# A nanobody against the YqcG toxin C-terminal domain

The starting design is a 122-residue nanobody (VHH) modelled against a YqcG toxin C-terminal domain-containing protein from Bacillales. All structures and binding outcomes described here come from computation, and none has been measured.

Target sequence: MYKRSSFRKGTRVKAESEAPKNASGKMICPTCGKDIPDSITINTKNGPVKRIGYDLDHYPDTWAERVVSMKTGEVKPTRKEVLDEYNARLRVQCHECNISHKFEGIEGTYKGEIKE

Starting nanobody sequence: QVQLQESGGGLVQPGGSLRLSCSASGSFSRIKSMGWYRQALGKQRELVANIDRDGDIEYIDSVKGRFTISRDNAKNMVYLQMNSLKPEDTAVYFCNADKPIGGSPGSFEEYWGQGTQVTVSS

Predicted starting complex, target first:
């Protein structure tokens, strides 16, 4: 019922559009302030693969916190309602910050400046 | 690996129609979503239409009712039928696919075609 899934394309597009950006239009990690590369290389069991340069981070409530809230509610959600929540309130974050768990629930130190 | 190749672009008069095709080769069965983006001169690339594995279809508002996305799993093809074309639809159209990386739903490989030019002009 509450299993993580892939994010919807519209969810990714929305998060990208809301991400802070530098003067050249490149996305900036809101938690560490570093530029997010267009892609990164990760090592898998089948060798290195190139992936999208960011992760999506549930913020301010983590996914674990949202699952607890839904499980303890009076009315249990449908799978569609769980997926709608899974795809709600997400921010772009660099992969390093996301996997460190250093900034879970934390706004971070960077506010960003967007230039057209 | 997934390789994407677009076709079907061209020059058309306002009110005309075009059908874009995207051929996918490689590990097609693991694709989460496929769709079309477009980039007009001097603008950022924007989503046009998307169809995902769960059957959800998404269009931007400016193309709803005029464009239809579809896929043919037997042929590994995705199509964008574009009707009632307007000059503002002029752009390079890119096929896009997202393939999940095993072990993490949030990790995706992103694949893009080379793009096909659509020009709507009298």
């Amino acid at each position: 019922m509450y299993k993580r899934s892939s994010f919807r394309k519209g969810t990714r597009v929305k998060a990208e559009s809301e991400a802070p950006k530098n003067a050249s239009g490149k996305m900036i990690c809101p938690t560490c302030g570093k530029d997010i590369p267009d892609s990164i290389t990760i090592n898998t069991k089948n060798g290195p693969v190139k992936r999208i340069g960011y992760d999506l981070d549930h913020y301010p409530d983590t996914w674990a916190e949202r699952v607890v809230s839904m499980k303890t509610g009076e009315v249990k959600p449908t799978r569609k309602e769980v997926l709608d929540e899974y795809n709600a309130r997400l921010r772009v974050q660099c992969h390093e910050c996301n996997i460190s768990h250093k900034f879970e629930g934390i706004e971070g130190t960077y506010k960003g400046e967007i230039k057209e | 690996q997934v390789q994407l190749q677009e076709s079907g672009g061209g020059l058309v008069q306002p009110g005309g129609s075009l059908r874009l095709s995207c051929s996918a080769s490689g590990s097609f069965s693991r694709i989460k979503s496929m769709g079309w983006y477009r980039q007009a001169l001097g603008k950022q690339r924007e989503l046009v239409a998307n169809i995902d594995r769960d059957g959800d279809i998404e269009y931007i508002d400016s193309v709803k009712g005029r464009f239809t996305i579809s896929r043919d799993n037997a042929k590994n093809m995705v199509y964008l039928q574009m009707n009632s074309l307007k000059p503002e639809d002029t752009a390079v159209y890119f096929c896009n696919a997202d393939k999940p990386i095993g072990g993490s739903p949030g990790s995706f490989e992103e694949y893009w075609g080379q793009g096909t030019q659509v020009t709507v002009s009298s």

Numbering runs sequentially along each chain, without an antibody scheme. The binder covers a short target helix spanning K9 to V13, the loop before it, and neighbouring strands. Binder L47, N50, N96 and D98 surround target K9, while binder E58 hydrogen-bonds to the backbone of target G10. Along the strands, CDR3 residue I101 rests on target I42, V49 and R51, and binder F108 pairs its backbone with target I52.

Each round alters the best design so far, called the template. Changes always refer to binder residues.

## The K9 site and the CDR3 loop

Round 1 tests S33F/N96Y/P100G, which is predicted to bind far less avidly than the template. The variant cannot be placed reliably on the target. Binder S33 and N96 lie beside target K9, the latter hydrogen-bonded to it, so aromatic rings may crowd the lysine. Glycine at 100 could also loosen CDR3.

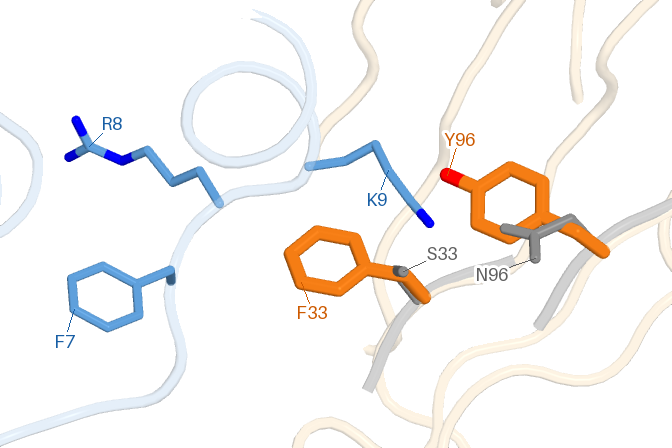
S33F and N96Y laid onto the earlier pose near target F7, R8 and K9, with old side chains gray, new ones orange and target residues blue. Only one of the repeated predictions is pictured each time, with dashes for its possible hydrogen bonds; only those that persist from model to model count as bonds in the text.

In round 2, the binder bearing I101W is predicted to underperform the template. The isoleucine lies against target I42, V49 and R51, whereas tryptophan yields no dependable binding mode. The indole is perhaps too bulky for this strand surface.

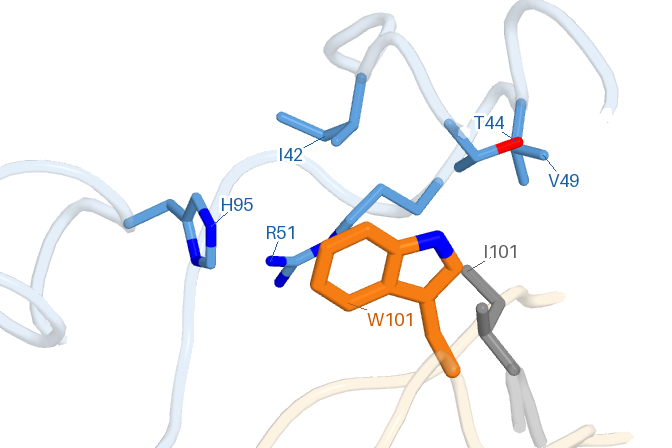
I101W near target I42, T44, V49 and R51.

Round 3 assesses D98E/G103P/G106Y/S107E, whose computed binding is stronger than the template's. D98 forms a salt bridge with target K9, and the longer E98 reaches R12 as well. Where glycine only grazed the target, Y106 lies against R51, I52 and D55, pairs its backbone with I52 and hydrogen-bonds to the L56 backbone. E107 gives up the serine's contacts with target R51 and rests on V49, while P103 makes no lasting contact.

Elsewhere, binder I101 leaves target I42 and R51, and binder K32 approaches the like-charged target R12. The new contacts at 98 and 106 plausibly outweigh these costs, although no single change can be credited. All four enter the template.

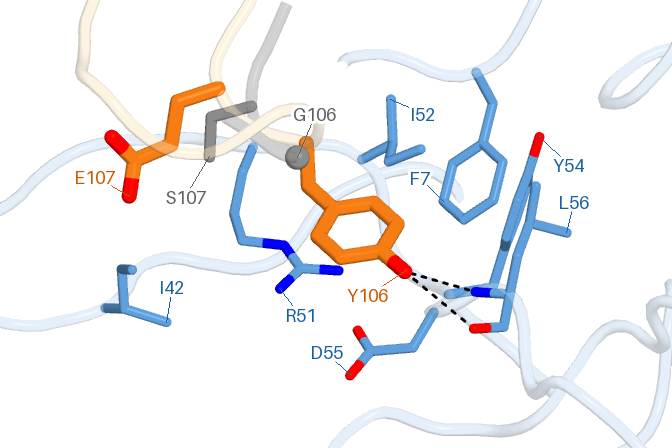
G106Y and S107E near target R51, I52, D55 and L56, with the old binder laid onto the new pose.

With E98D/P103G/S104N/Y106G in round 4, binding is expected to fall sharply relative to the template, and no credible complex emerges. Binder positions 103 and 104 have no stable target contact to lose. Shortening the acid at 98 and removing the ring at 106 are therefore the likelier causes.

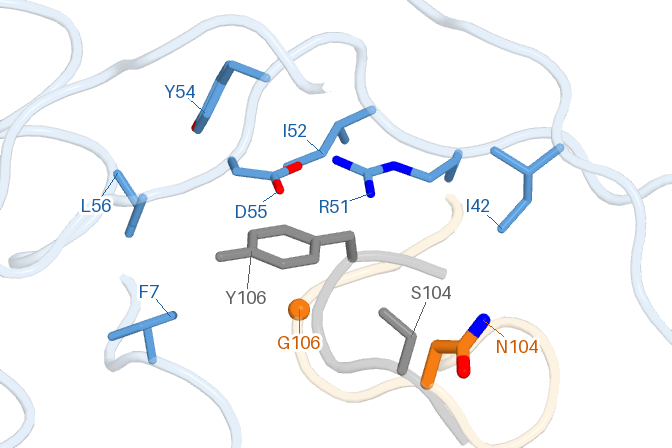
Y106G and S104N laid onto the earlier pose near target R51, I52 and D55.

The round 5 variant, E98W/P105S/Y106W, is predicted to bind much less avidly than the template. Its placement is uncertain. Tryptophan at 98 cannot form salt bridges with target K9 and R12, serine replaces the proline resting on target S6, and an indole at 106 may not fit where tyrosine does.

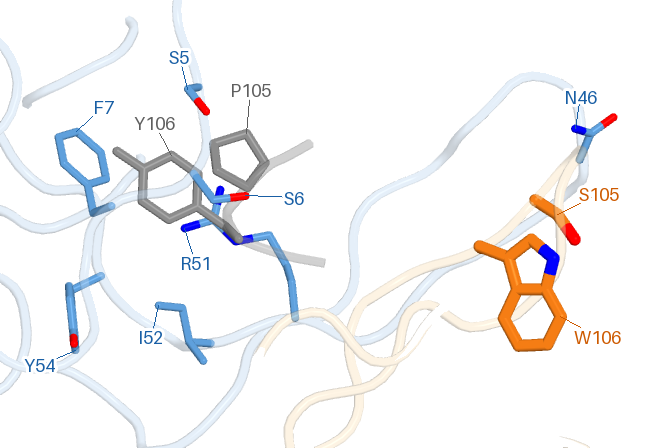
Y106W and P105S laid onto the earlier pose near target S6, R51 and I52.

## CDR2 and the surrounding loops

In round 6, the binder bearing E58Q is predicted to perform like the template, which is retained. E58 touches target R8 and hydrogen-bonds to the K9 and G10 backbones. Glutamine keeps the G10 bond, while binder D52 and D54 take up contacts with target R8. An amide can also bond to backbone, so the charge at 58 appears dispensable.

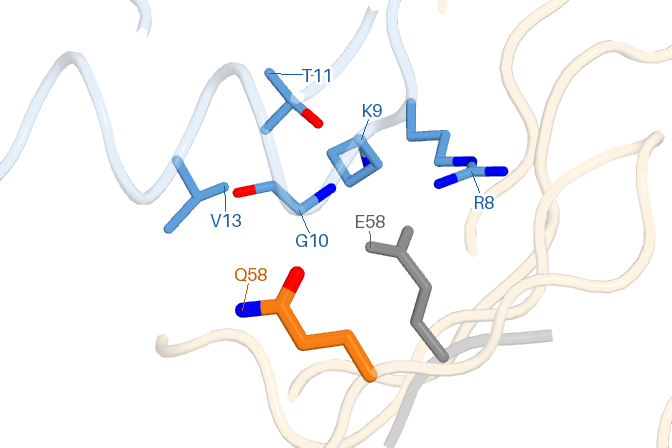
E58Q near target R8, K9 and G10.

Round 7 assesses K32S/S33F/E58N/F108H, whose computed binding is far weaker than the template's. No trustworthy arrangement is found. Serine at 32 removes a like charge near target R12, but asparagine at 58 may fall short of the helix backbone, and histidine offers target R12 and I52 less nonpolar surface than F108. The ring at 33 may again crowd target K9.

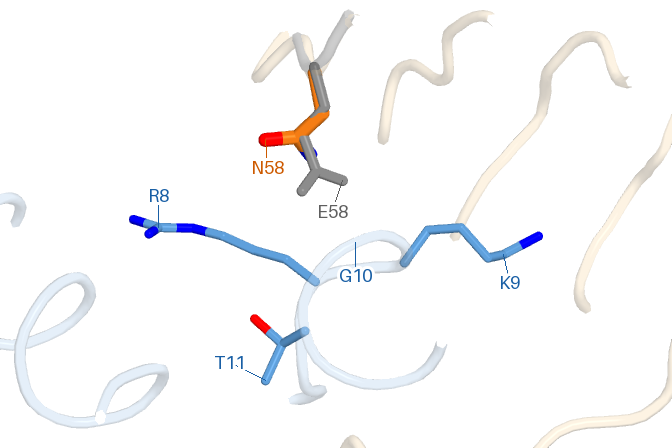
E58N laid onto the earlier pose near target R8, K9 and G10.

With S33N/I57P/E98D/E107F in round 8, binding is expected to drop steeply below that of the template, and the position of the binder is unresolved. The changes shorten the acid serving target K9 and R12 and remove another beside target V49. Binder I57 makes no steady contact, though proline there could distort CDR2. These effects cannot be separated.

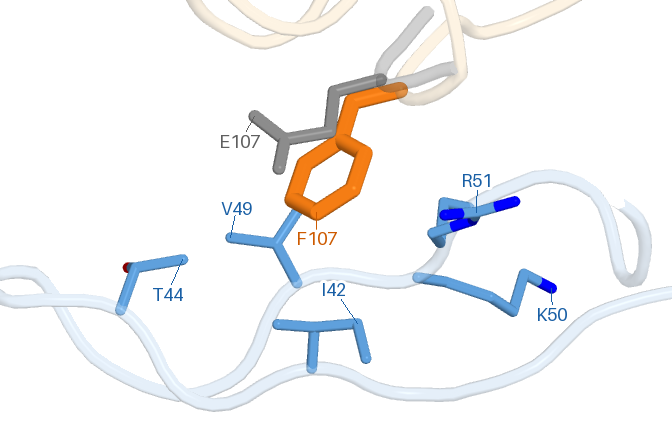
E107F near target V49, K50 and R51.

The round 9 variant, N50M/P105K/Y106E/E110Y, is expected to bind far less avidly than the template. It has no reliable docking geometry. Glutamate at 106 replaces the ring with a negative charge near target D55, and lysine at 105 brings positive charge toward a basic surface. Polar or acidic groups near target K9 are also lost at 50 and 110.

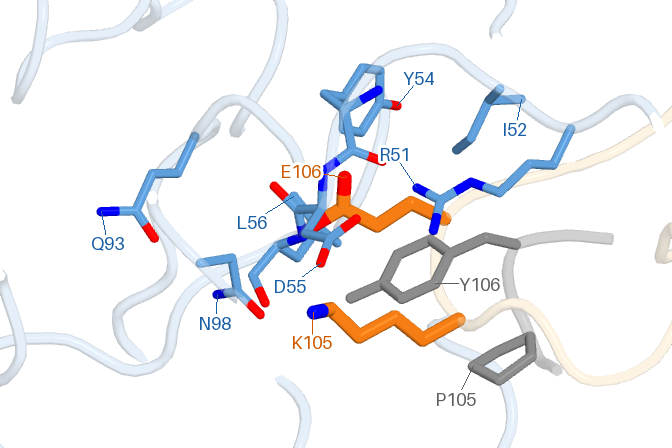
Y106E and P105K laid onto the earlier pose near target R51, I52 and D55.

In round 10, the binder bearing I101Y/P105D/Y106G/F108L is predicted to underperform the template by a wide margin, without a convincing bound structure. It loses both aromatic rings that lie against target I52, along with the proline beside target S6. A larger residue at 101, next to target V49, may add to the difficulty.

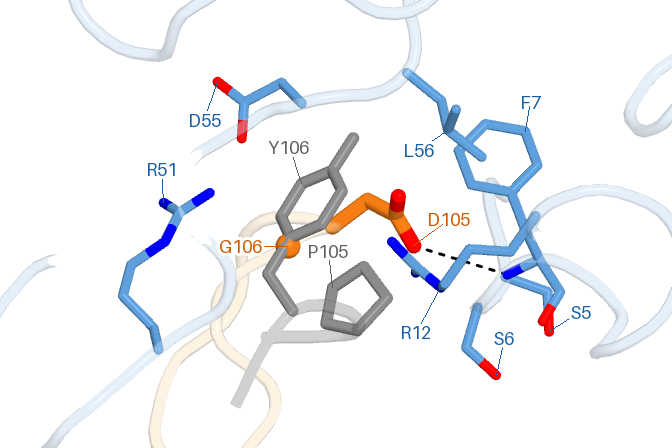
Y106G and P105D near target S6, R51, D55 and L56.

Round 11 assesses D54Q/E58L/N96R, whose computed binding is much weaker than the template's. The complex is poorly defined. The leucine side chain cannot make the hydrogen bonds of E58 to the target helix, and arginine at 96 replaces a partner of target K9 with a potentially repelling charge. Binder D54 has no persistent contact in the template.

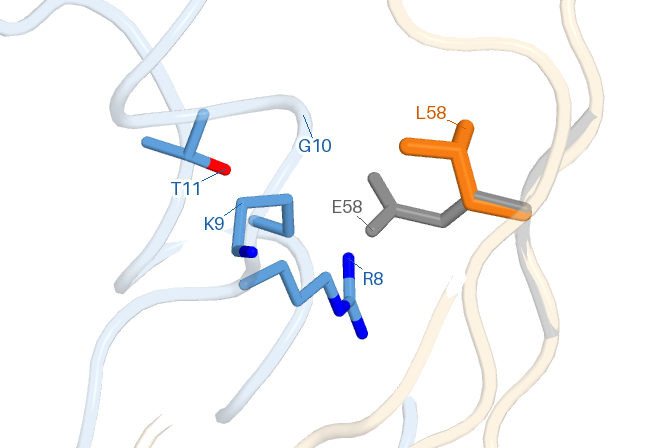
E58L laid onto the earlier pose near target R8, K9 and G10.

## The rim of the helix site

With K32R/R53S/P100Q in round 12, binding is expected to increase relative to the template. R32 remains near the like-charged target R12 but adds a hydrogen bond to target S6, which Q100 also brushes. Position 53 makes no steady contact before or after. The new bond or the reduced positive charge may help, but neither is tested alone. All three changes are carried forward.

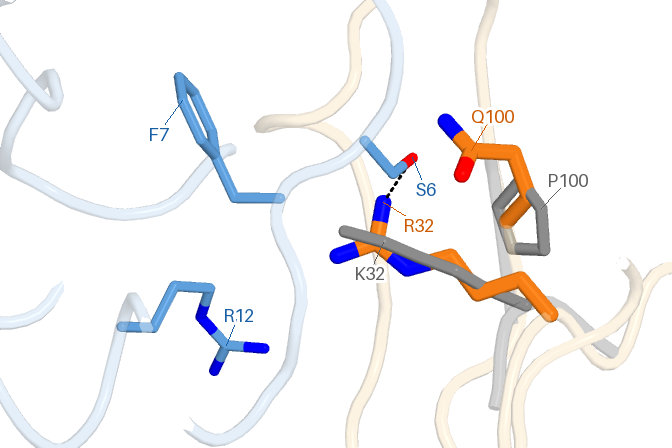
K32R and P100Q near target S6, F7 and R12.

The round 13 variant, E110Y, is predicted to bind less avidly than the template. The glutamate only skims target K9, and tyrosine similarly skims K9 and R12, while binder N50 gains a hydrogen bond to K9. These contacts do not explain the decline, which may reflect lost longer-range attraction to the basic helix.

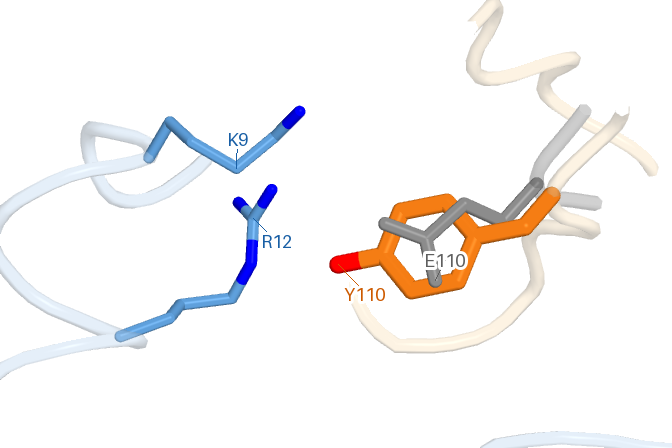
E110Y near target K9 and R12.

In round 14, the binder bearing S33N is predicted to outperform the template and replaces it. Both serine and asparagine make only marginal contact with target K9. However, binder framework residue Y37 now hydrogen-bonds to that lysine, while binder E58 loses contact with target R8. The benefit may be indirect, through better seating of K9. The presence of S33N in round 8 shows how companion changes can mask a useful one.

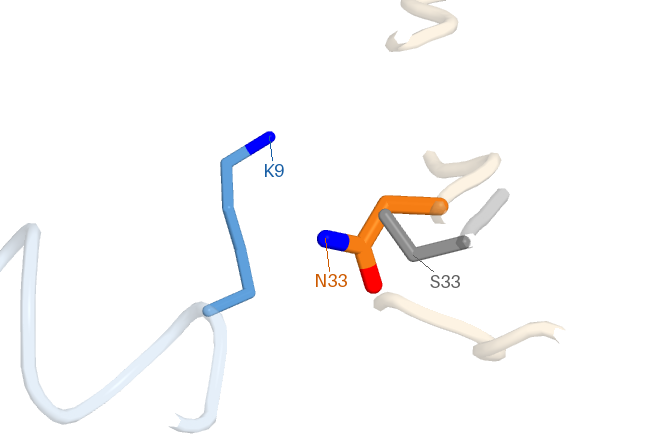
S33N beside target K9.

Round 15 assesses N50K/E107N/E110L, whose computed binding is far weaker than the template's. No dependable placement results. Lysine at 50 puts a positive charge against target K9, and the other changes remove acids near the target's strands and helix. Together they probably spoil the charge match.

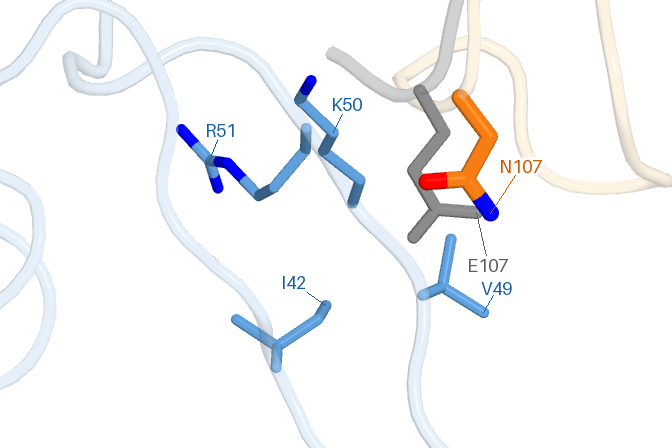
E107N laid onto the earlier pose near target V49, K50 and R51.

## CDR3 along the target strands

With E58D/Y106H/F108Y/E110N in round 16, binding is expected to decrease greatly relative to the template. The shorter D58 loses the hydrogen bonds to the target K9 and G10 backbones. H106 keeps the pairing with target I52 and bonds to D55, but loses the L56 bond. Y108 hydrogen-bonds to target R12, and N110 remains peripheral. Binder L47 and E98 also lie less closely against target K9, so the new bonds apparently fail to offset a looser hold on the helix.

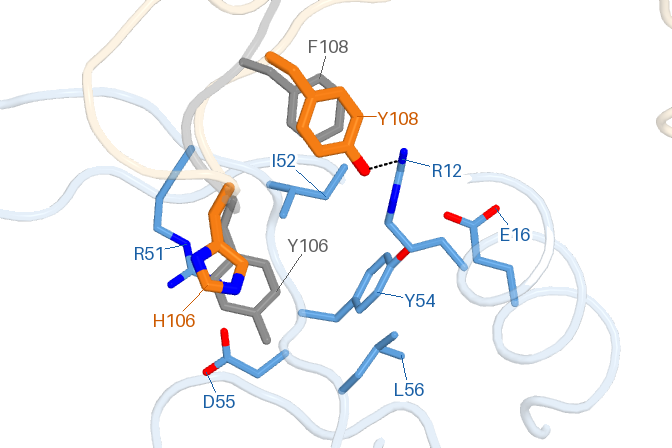
Y106H and F108Y near target R12, I52, D55 and L56.

The round 17 variant, Y106S, is expected to bind far less avidly than the template. Serine hydrogen-bonds to target D55 and, through its backbone, to R51, but the contacts with I52 and L56 disappear. Binder E98 also loses its salt bridge to target R12. This isolated change suggests that the tyrosine both covers the strand and holds CDR3 in position.

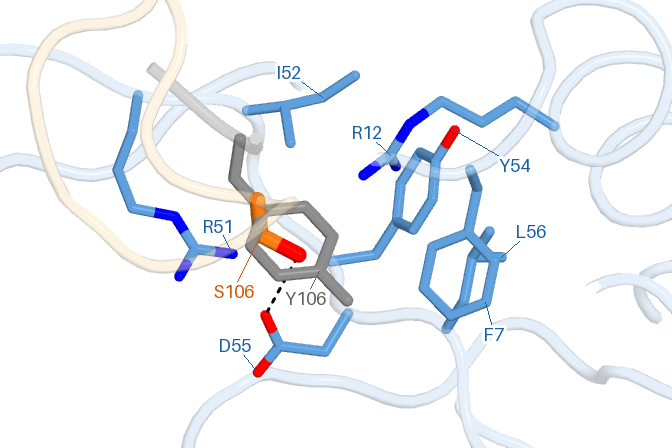
Y106S near target R12, R51, I52, D55 and L56.

In round 18, the binder bearing E107H is predicted to fall well short of the template. Histidine keeps the contact with target V49 and adds one with R51, so lost packing is not the explanation. Negative charge near target K50 and R51 may matter, even though E107 forms no salt bridge.

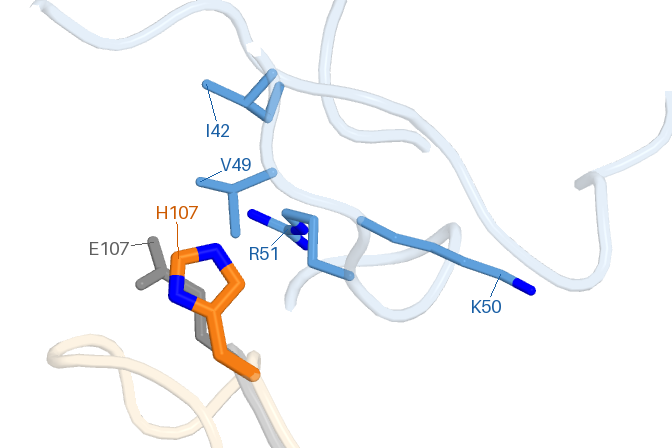
E107H near target V49, K50 and R51.

Round 19 assesses N33Q/E98G/Y106H, whose computed binding is much weaker than the template's. The variant cannot be positioned with confidence. Glycine at 98 removes the acid bridging target K9 and R12, histidine shrinks the ring at 106, and glutamine adds length beside target K9. Any of these could contribute.

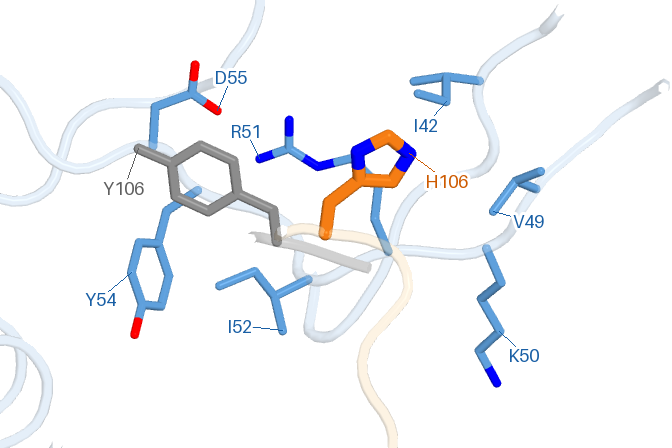
Y106H laid onto the earlier pose near target R51, I52 and D55.

## What the target favors

The best design is the round 14 template, carrying K32R/S33N/R53S/D98E/P100Q/G103P/G106Y/S107E. It is predicted to bind far better than the starting design, although its modelled interface is only moderately certain and does not retain the bond from binder R32 to target S6.

Final nanobody sequence: QVQLQESGGGLVQPGGSLRLSCSASGSFSRIRNMGWYRQALGKQRELVANIDSDGDIEYIDSVKGRFTISRDNAKNMVYLQMNSLKPEDTAVYFCNAEKQIGPSPYEFEEYWGQGTQVTVSS

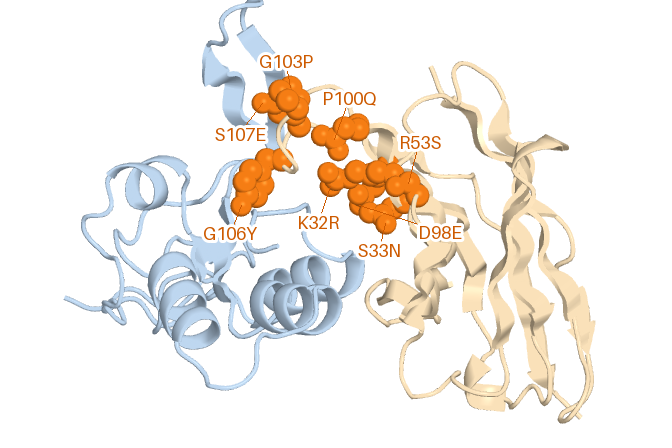
The final complex, with the target pale blue, the binder pale orange and side chains that differ from the start as orange spheres.

At the helix, the predictions favor enclosing target K9 with binder Y37, L47, N50 and N96, with a glutamate at 98 long enough to reach target R12 too. Asparagine is preferred to serine at binder position 33. Position 58 suits a long polar side chain, glutamate or glutamine, that reaches the helix backbone.

Along the strands, they favor tyrosine at binder position 106, covering target R51, I52 and D55, supported by binder F108 against I52 and P105 against S6. Glutamates at 107 and 110 appear useful despite modest direct contact, probably because this face is basic.

Single changes argue against serine at 106, histidine at 107, tyrosine at 110 and, in the starting design, tryptophan at 101. Combined changes suggest, less firmly, avoiding added bulk or positive charge around target K9 and shorter side chains at binder positions 58 and 98.